Swaps in a minibinder against a Bacillus wiedmannii acetyltransferase

The target, a GNAT family acetyltransferase from Bacillus wiedmannii, or possibly one domain of it: MDAYKVKIDHVEYEVEKTLKETNGYVFLVEFAGGSQWVDEDDTREVLFECDECGRETWVEAGTWALNRGFCYSCNCDYEGG

The starting binder, 89 residues long: SEVDAARGILTMPFPMSKKTLADLDVVGRFFKAEVVRTRRKAAEVTGFPESDIRAHGTAKRDGKALEVRIRFRFLNPKGLTEALLRLLQ

Computed backbone of the complex, before any changes:
């Protein structure tokens, strides 16, 4: 999964790079003063293209849907429900 | 390294070569590993379970160093100041 944007304190920021680690994602985020690495846990929501259906979607940080790279609908189907 | 105990922030410089700082995969993985390690050390120092400690951070390049800034949030705030002071030892 490669994120397009993250939402931090109700403000959207562009994402330059996404890395998936064992304990979640880290993002290289573009700020006015330059790019900084940000832990997924410091973001509220992540905008990406769902790996299953291809739809552009916002998903909350710290969820299984984001961990899998799915929108909420595809994640629900993956979990059998 | 510096501590803002009122806000629960630990700031640490990690000297790195220019070549290493330009390798975004290496830097990103190092940043995440440092956040995980510091949360675990905070739990060891305070005796709180890791589940009671949130450690969130950012990292930016500052000259020939990666500056890692970590904010701690404790579900029980009594240990916050002591944990931050012990992490510097």
């Amino acid at each position: 999964m490669d994120a397009y944007k993250v939402k931090i304190d109700h403000v959207e920021y562009e994402v330059e790079k996404t890395l998936k680690e064992t304990n979640g994602y880290v993002f290289l985020v573009e700020f006015a003063g330059g790019s900084q690495w940000v832990d997924e846990d410091d973001t509220r929501e992540v905008l990406f293209e769902c790996d299953e259906c291809g739809r552009e979607t916002w998903v909350e940080a710290g969820t299984w849907a984001l961990n899998r790279g799915f929108c909420y609908s595809c994640n629900c189907d993956y979990e059998g429900g | 390294s510096e501590v803002d105990a009122a806000r629960g922030i630990l700031t640490m410089p990690f000297p790195m070569s220019k070549k290493t700082l330009a390798d975004l995969d290496v830097v990103g993985r190092f940043f995440k590993a440092e956040v995980v390690r510091t949360r675990r050390k905070a739990a060891e120092v305070t005796g709180f379970p890791e589940s009671d400690i949130r450690a969130h951070g950012t990292a930016k390049r500052d000259g020939k160093a990666l500056e890692v800034r970590i904010r701690f949030r404790f579900l029980n705030p009594k240990g916050l100041t002591e944990a931050l002071l012990r992490l510097l030892q």

The target site spans strand residues E16, K17, L19, Y25, V26, L28 and S35 through D39, and loop residues D9, E21, N23, G24, F31, D41 and D42. Every structure and outcome here is a model's prediction, untested by experiment. Swaps are always in the binder, and each design is built from and compared with the best so far, called the working design. At first this is the starting binder, which the model cannot place on the target with confidence.

1. Q: Is this binder improved by L24E/H56R? A: It appears not; predicted binding hardly changes. A leucine in the binder's second helix becomes acidic, and a histidine in its second strand becomes a long, positively charged arginine. The binder has no reliable placement before or after, so there are no contacts to compare. The working design stays as it is.

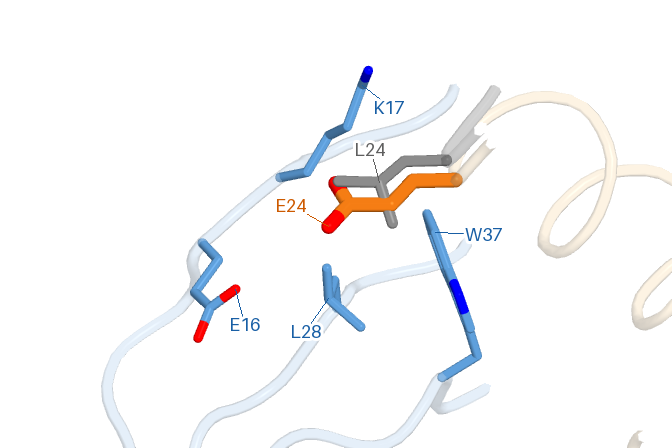
L24E near target E16, K17, L28 and W37, with the old side chain gray, the new one orange and the target's residues blue. Each close-up shows one of several predicted models, with close polar atoms joined by dashes; only those that persist from model to model count as bonds in the text.

2. Q: Is L24I/G28Y a gain or a loss for binding, in your view? A: Seemingly a loss, as modelled. Both swaps lie in the second helix, where leucine gives way to its branched isomer and glycine to a large aromatic. The binder's position remains uncertain, so contacts cannot explain the decline. Neither swap is kept.

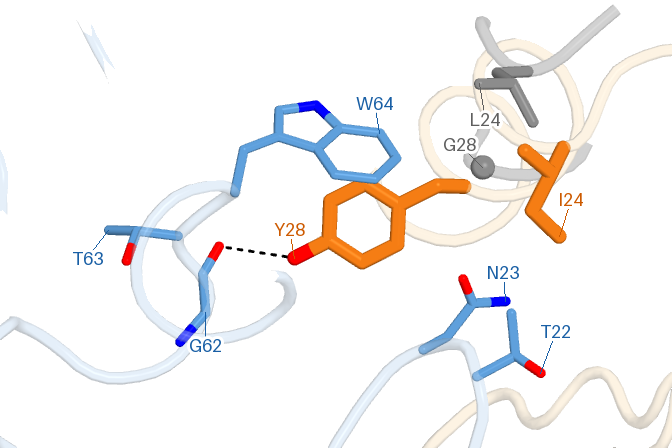
L24I/G28Y with target T22, N23, G62, T63 and W64, the old binder laid onto the new pose.

3. Q: Does L24Y/A59S cost us anything in binding to the target? A: Yes, predicted binding weakens. The design adds an aromatic ring to the second helix and a small hydroxyl to the second strand. Again no trustworthy complex emerges to show why, and the starting binder remains the working design.

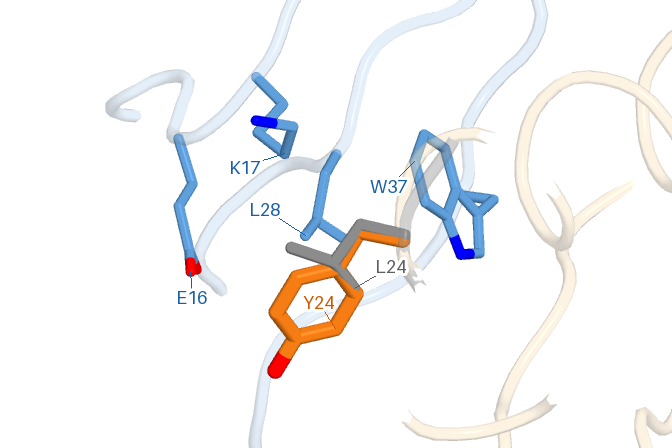
L24Y beside target E16, K17, L28 and W37.

4. Q: Is this binder improved by L24E/H56F? A: It appears so; the predicted gain is large. The previously unplaced binder now settles on the target. Binder F56 lies against target F31 and V38, while binder E24 rests against target K17, though close to the like charge of target E16. Design 1 differs only in having arginine at 56, so phenylalanine makes the difference between them, probably because its nonpolar ring suits that hydrophobic patch. Whether E24 also helps is unresolved. This becomes the working design.

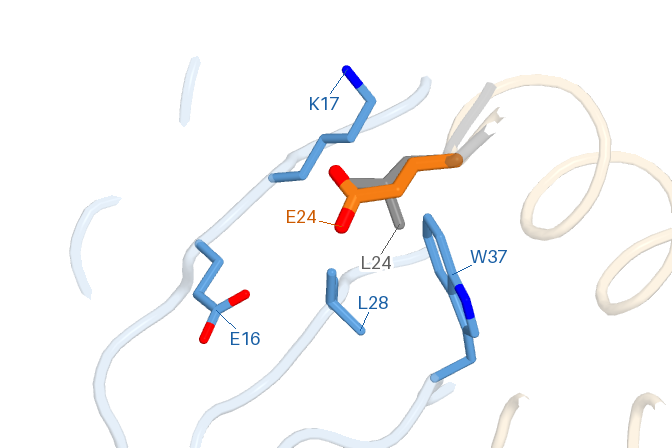
L24E among target E16, K17, L28 and W37.

5. Q: Would you call D25I/R39H a gain or a loss? A: Seemingly a heavy loss in predicted binding. In the second helix, binder D25 forms a salt bridge with target K17, and binder R39 pairs with the acidic cluster of target D39, D41 and D42. Isoleucine is uncharged and histidine is short and mostly neutral, which may be why the model can no longer place the binder. Both swaps are dropped.

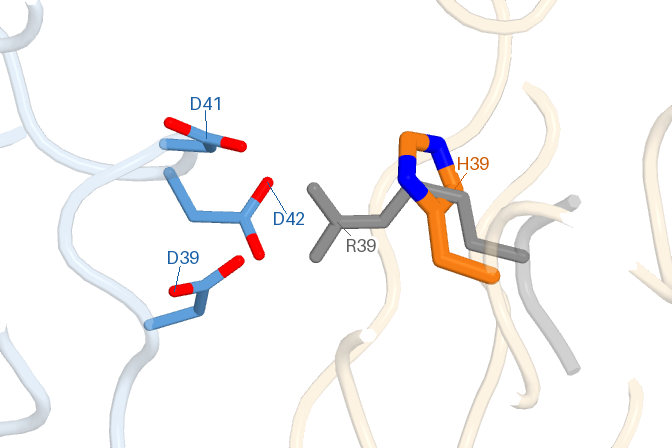
R39H with target D39, D41 and D42, the variant laid onto the earlier design's pose.

6. Q: Does D25Y/R39Q cost us anything? A: Yes, much of the predicted binding is lost, along with any dependable pose. Tyrosine and glutamine can make hydrogen bonds, but neither has the charge for the salt bridges that binder D25 and R39 make. Together with design 5, this suggests that at least one of those charges matters, without saying which. The working design retains both.

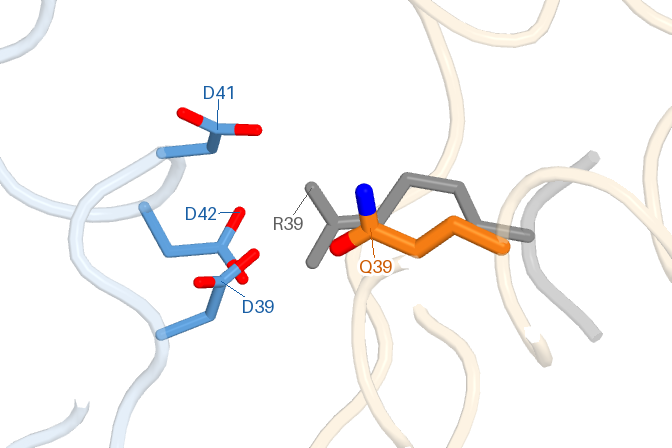
R39Q with target D39, D41 and D42, the variant overlaid on the earlier design's pose.

7. Q: Is this binder improved by F31L/I53V/R73H? A: It appears not; modelled binding worsens sharply and the placement becomes uncertain. Binder F31, in the second helix, lies across target V26, W37, V38 and D39. Binder I53, in the second strand, only grazes target D42, and R73, in the third, has no lasting contact. Losing the broad aromatic face is the likeliest cause, although it is not tested alone. The design is set aside.

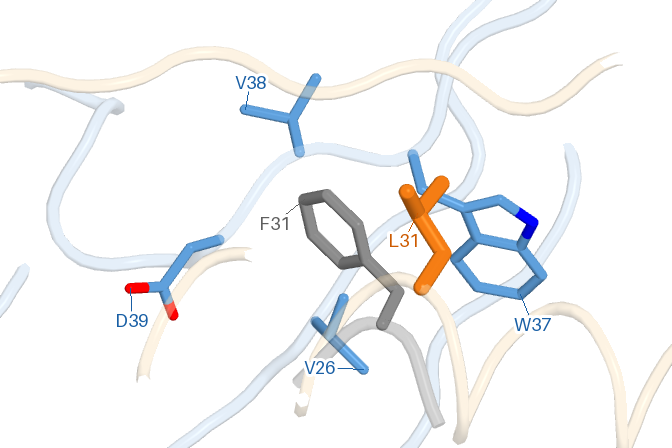
F31L with target V26, W37, V38 and D39, the variant laid onto the earlier design's pose.

8. Q: Is F31Y/A55V/G57A, in your view, a gain or a loss? A: Seemingly a large loss, with no reliable pose predicted. Besides adding a hydroxyl to the binder's F31 ring, this enlarges two small residues in its second strand. The backbone of binder A55 hydrogen-bonds to target D42, and that of G57 to the backbone of target W37. Such bonds need a close approach, which extra bulk may prevent. None of the swaps is kept.

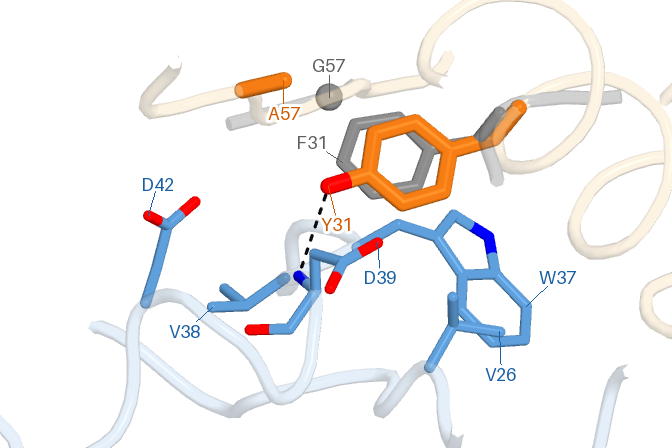
F31Y and G57A with target V26, W37, V38, D39 and D42.

9. Q: Does G28P/I53V/R73Q cost us anything in binding? A: Yes, predicted binding falls steeply, and the pose is no longer credible. Binder G28 brushes target L19, V26 and W37 from within the second helix. Proline lacks the backbone NH that a helix uses, so it could distort this contact surface. The other swaps affect residues with little or no target contact, but cannot be cleared. The working design stands.

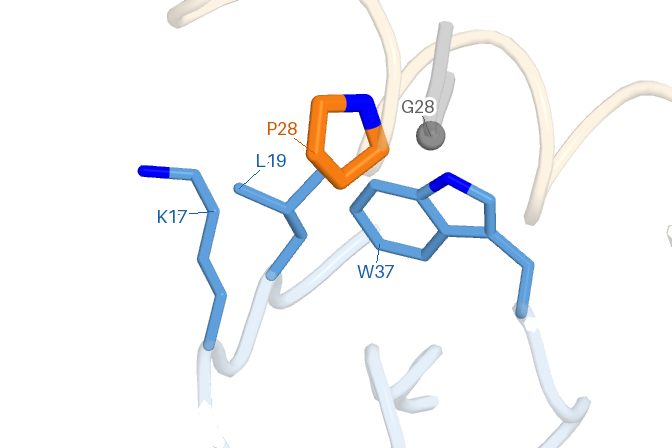
G28P with target K17, L19 and W37, the variant overlaid on the earlier design's pose.

10. Q: Is this binder improved by K19A/F48V/L84E? A: It appears so; predicted binding strengthens. These positions lie in the binder's first helix, a loop and its third helix, and none touches the target consistently before or after. Elsewhere, binder K32 gains a contact with target G24. The benefit may be indirect, but the contacts do not really explain it or single out a swap. All three pass into the new working design.

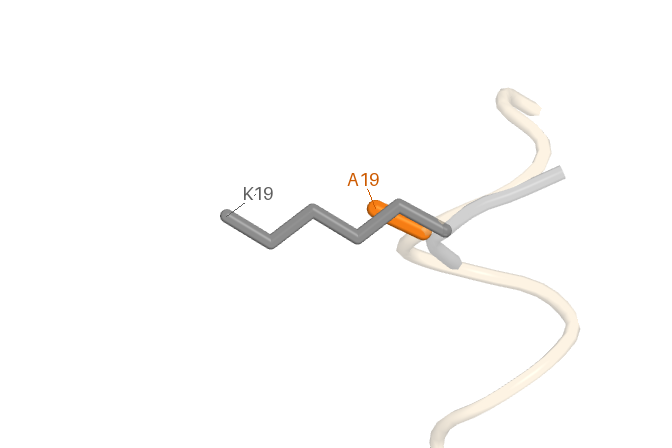
K19A, with no target residue close enough to be drawn.

11. Q: Would you judge V36H/I53R/G57T a gain or a loss? A: Seemingly a large loss in modelled binding. The binder's light touches from V36 to target N23 and from I53 to target D42 disappear. Binder T57 bonds through its backbone to target D42, giving up the backbone pairing of G57 with target W37. Binder F56 gains contacts with target I8 and D42, and T58 a hydrogen bond to target Q36. However, binder K32 loses its bond to the target's N23 backbone, and R54 its packing and A55 its bond with target D42. The strand seems to have slipped, perhaps because threonine does not fit where glycine does. The design is discarded.

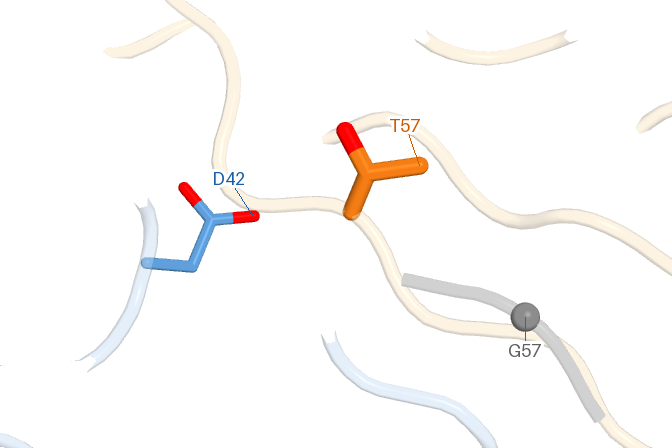
G57T with target D42, the old binder laid onto the new pose.

12. Q: Does V27Y/I53W cost us anything? A: Yes, a great deal of predicted binding, and the model cannot settle on a placement. Binder V27, in the second helix, sits against target W37, while I53 skims target D42. Large aromatics at either position could crowd the interface, and the paired swaps do not reveal which is at fault. Neither goes forward.

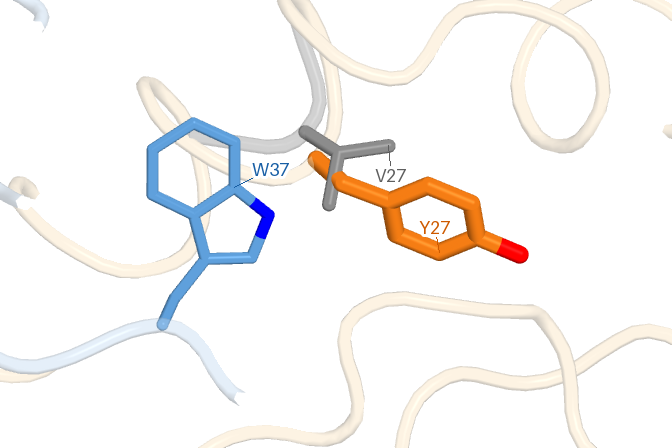
V27Y beside target W37.

13. Q: Is this binder improved by V36E/G57A? A: It appears not; computed binding is far weaker and the pose is in doubt. Binder V36 only brushes target N23, though glutamate would bring negative charge toward an already acidic site. Binder G57 pairs with the target's W37 backbone, and as in designs 8 and 11, giving it a side chain accompanies a large loss. Even a methyl group may be too much. The working design is unchanged.

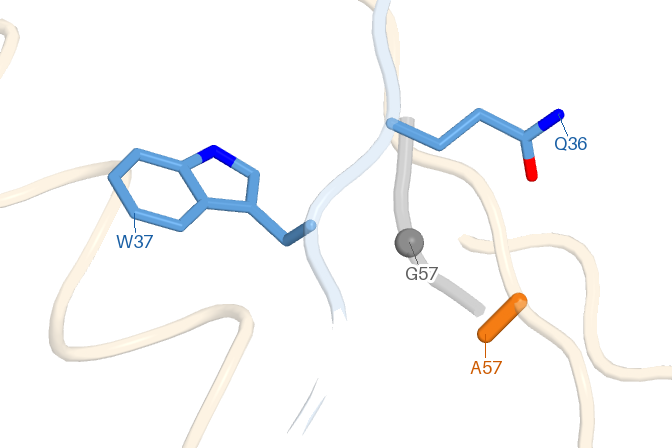
G57A with target Q36 and W37, the variant laid onto the earlier design's pose.

14. Q: Is E24A/F31Y/I53A a gain or a loss, in your view? A: Seemingly a loss in predicted binding, though the pose survives. Binder A24 still touches target K17 and sheds the repulsion with target E16, and A53 still grazes target D42. Binder Y31 keeps the ring's contacts and adds a hydrogen bond to the target's W37 backbone. Yet binder K32 loses touch with target G24, and R54 with target D42, which may offset these apparent benefits. Tyrosine can evidently be accommodated at 31, pointing suspicion in design 8 toward the strand swaps. This design is not kept.

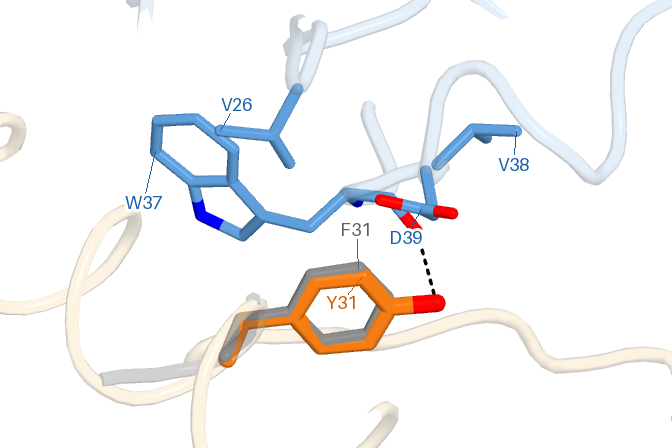
F31Y with target V26, W37, V38 and D39.

15. Q: Does K32H/I53H/F56Y cost us anything in binding? A: Yes, the predicted loss is large, leaving no dependable pose. Binder K32 reaches from the second helix along target E21, N23, G24 and V26, hydrogen-bonds to the N23 backbone and forms a salt bridge with target D39. Histidine probably lacks the reach and charge to do this. Tyrosine at 56 also brings a hydroxyl toward nonpolar target F31 and V38, while histidine at 53 alters only a marginal contact. All three are dropped.

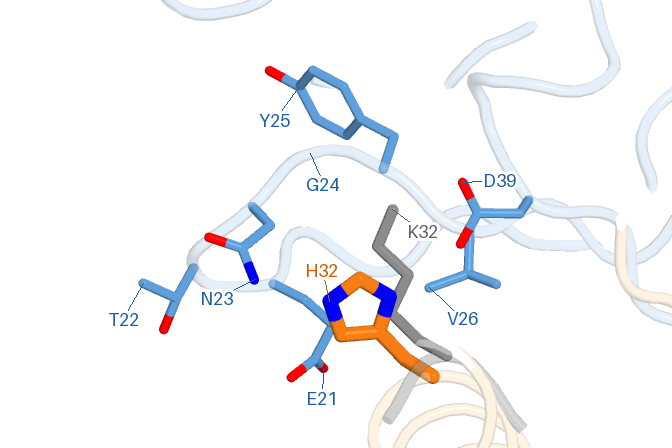
K32H with target E21, N23, G24, V26 and D39.

16. Q: Is this binder improved by G28Y/F31V/K32W? A: It appears not; predicted binding worsens greatly and the binder cannot be placed reliably. In the second helix, tyrosine adds bulk where glycine approaches target L19, V26 and W37, valine removes the ring against target V26 and W37, and tryptophan removes the charge that pairs with target D39. Any of these could be enough. The working design stands.

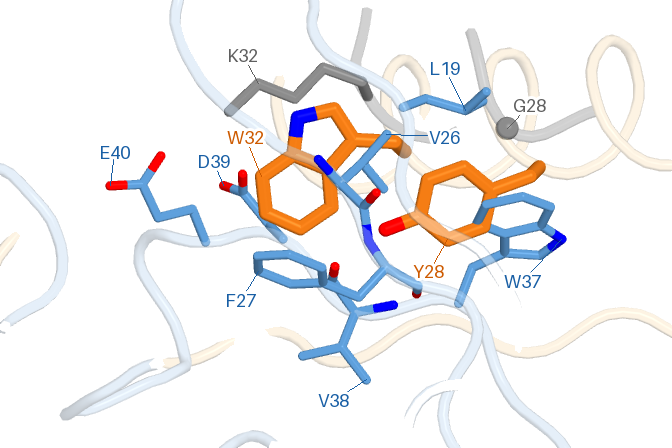
K32W and G28Y with target L19, V26, W37, V38 and D39, the variant overlaid on the earlier design's pose.

17. Q: Would you call F31L/K32R a gain or a loss? A: Seemingly a severe loss in modelled binding, with the pose again uncertain. Both swaps are conservative, keeping binder position 31 hydrophobic and 32 positive. Shape may therefore matter too: leucine lacks the flat ring, and arginine's wider tip may fit poorly between target N23 and D39. Since F31L also features in design 7, arginine cannot be blamed with any certainty. Neither swap is kept.

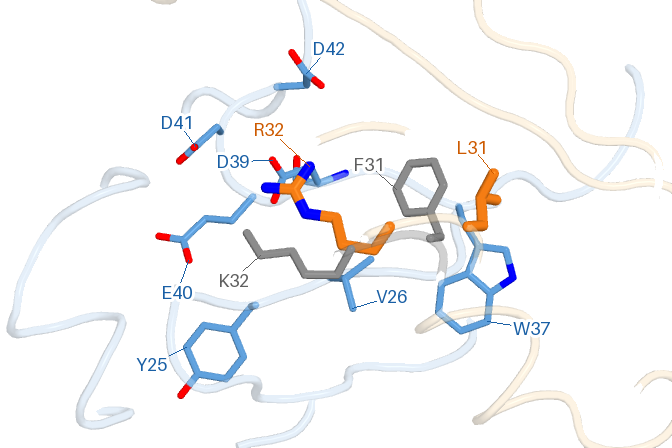
K32R and F31L with target V26, W37, D39, D41 and D42, the variant laid onto the earlier design's pose.

18. Q: Does F31L/R54M cost us anything? A: Yes, predicted binding drops a long way, and no firm placement remains. Binder R54, in the second strand, forms a salt bridge with target D9 and lies against target D42; methionine keeps much of the length but none of the charge. The ring at binder position 31 is also gone, and every design with leucine there fares badly, though always alongside other swaps. This one is set aside too.

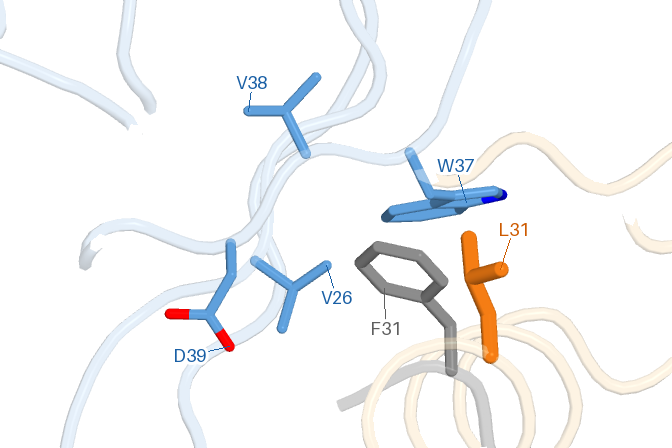
F31L with target V26, W37, V38 and D39.

The best overall is design 10, which carries K19A/L24E/F48V/H56F/L84E relative to the start. It has a confidently modelled interface and is predicted to bind far better than the starting binder.

Its sequence: SEVDAARGILTMPFPMSKATLADEDVVGRFFKAEVVRTRRKAAEVTGVPESDIRAFGTAKRDGKALEVRIRFRFLNPKGLTEAELRLLQ

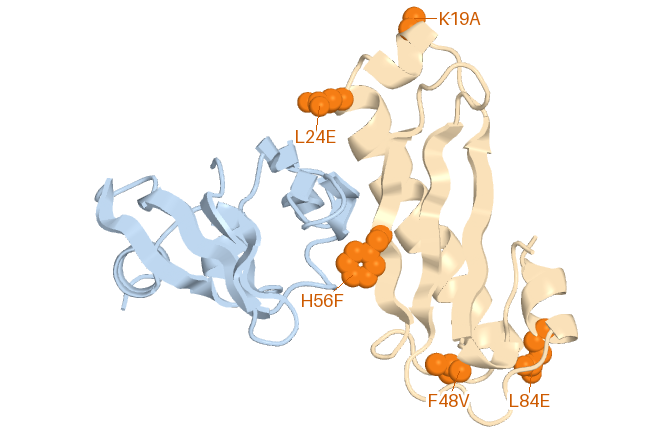
The whole final complex, with the target pale blue, the binder pale orange and the side chains that differ from the start as orange spheres.

For this target, the predictions favor a helix and a strand that together cover the surface around target V26, W37 and V38. The clearest evidence is for phenylalanine at binder position 56, against target F31 and V38, where it far outperforms arginine. The other preferences are inferred from grouped swaps: an aromatic ring at binder 31, best supported as phenylalanine, a compact valine at 27, and small residues at 28, 55 and 57, especially the glycine whose backbone pairs with target W37.

Around that core, the predictions favor complementary charges: binder K32 and R39 toward the acidic stretch from target D39 to D42, binder R54 toward target D9, and binder D25 toward target K17. Binder E24 is retained without evidence that it is essential. They weigh against neutralizing those salt bridges, replacing the ring at 31 with an aliphatic side chain, putting proline in the contact helix, and adding bulk where the binder's backbone runs close to the target.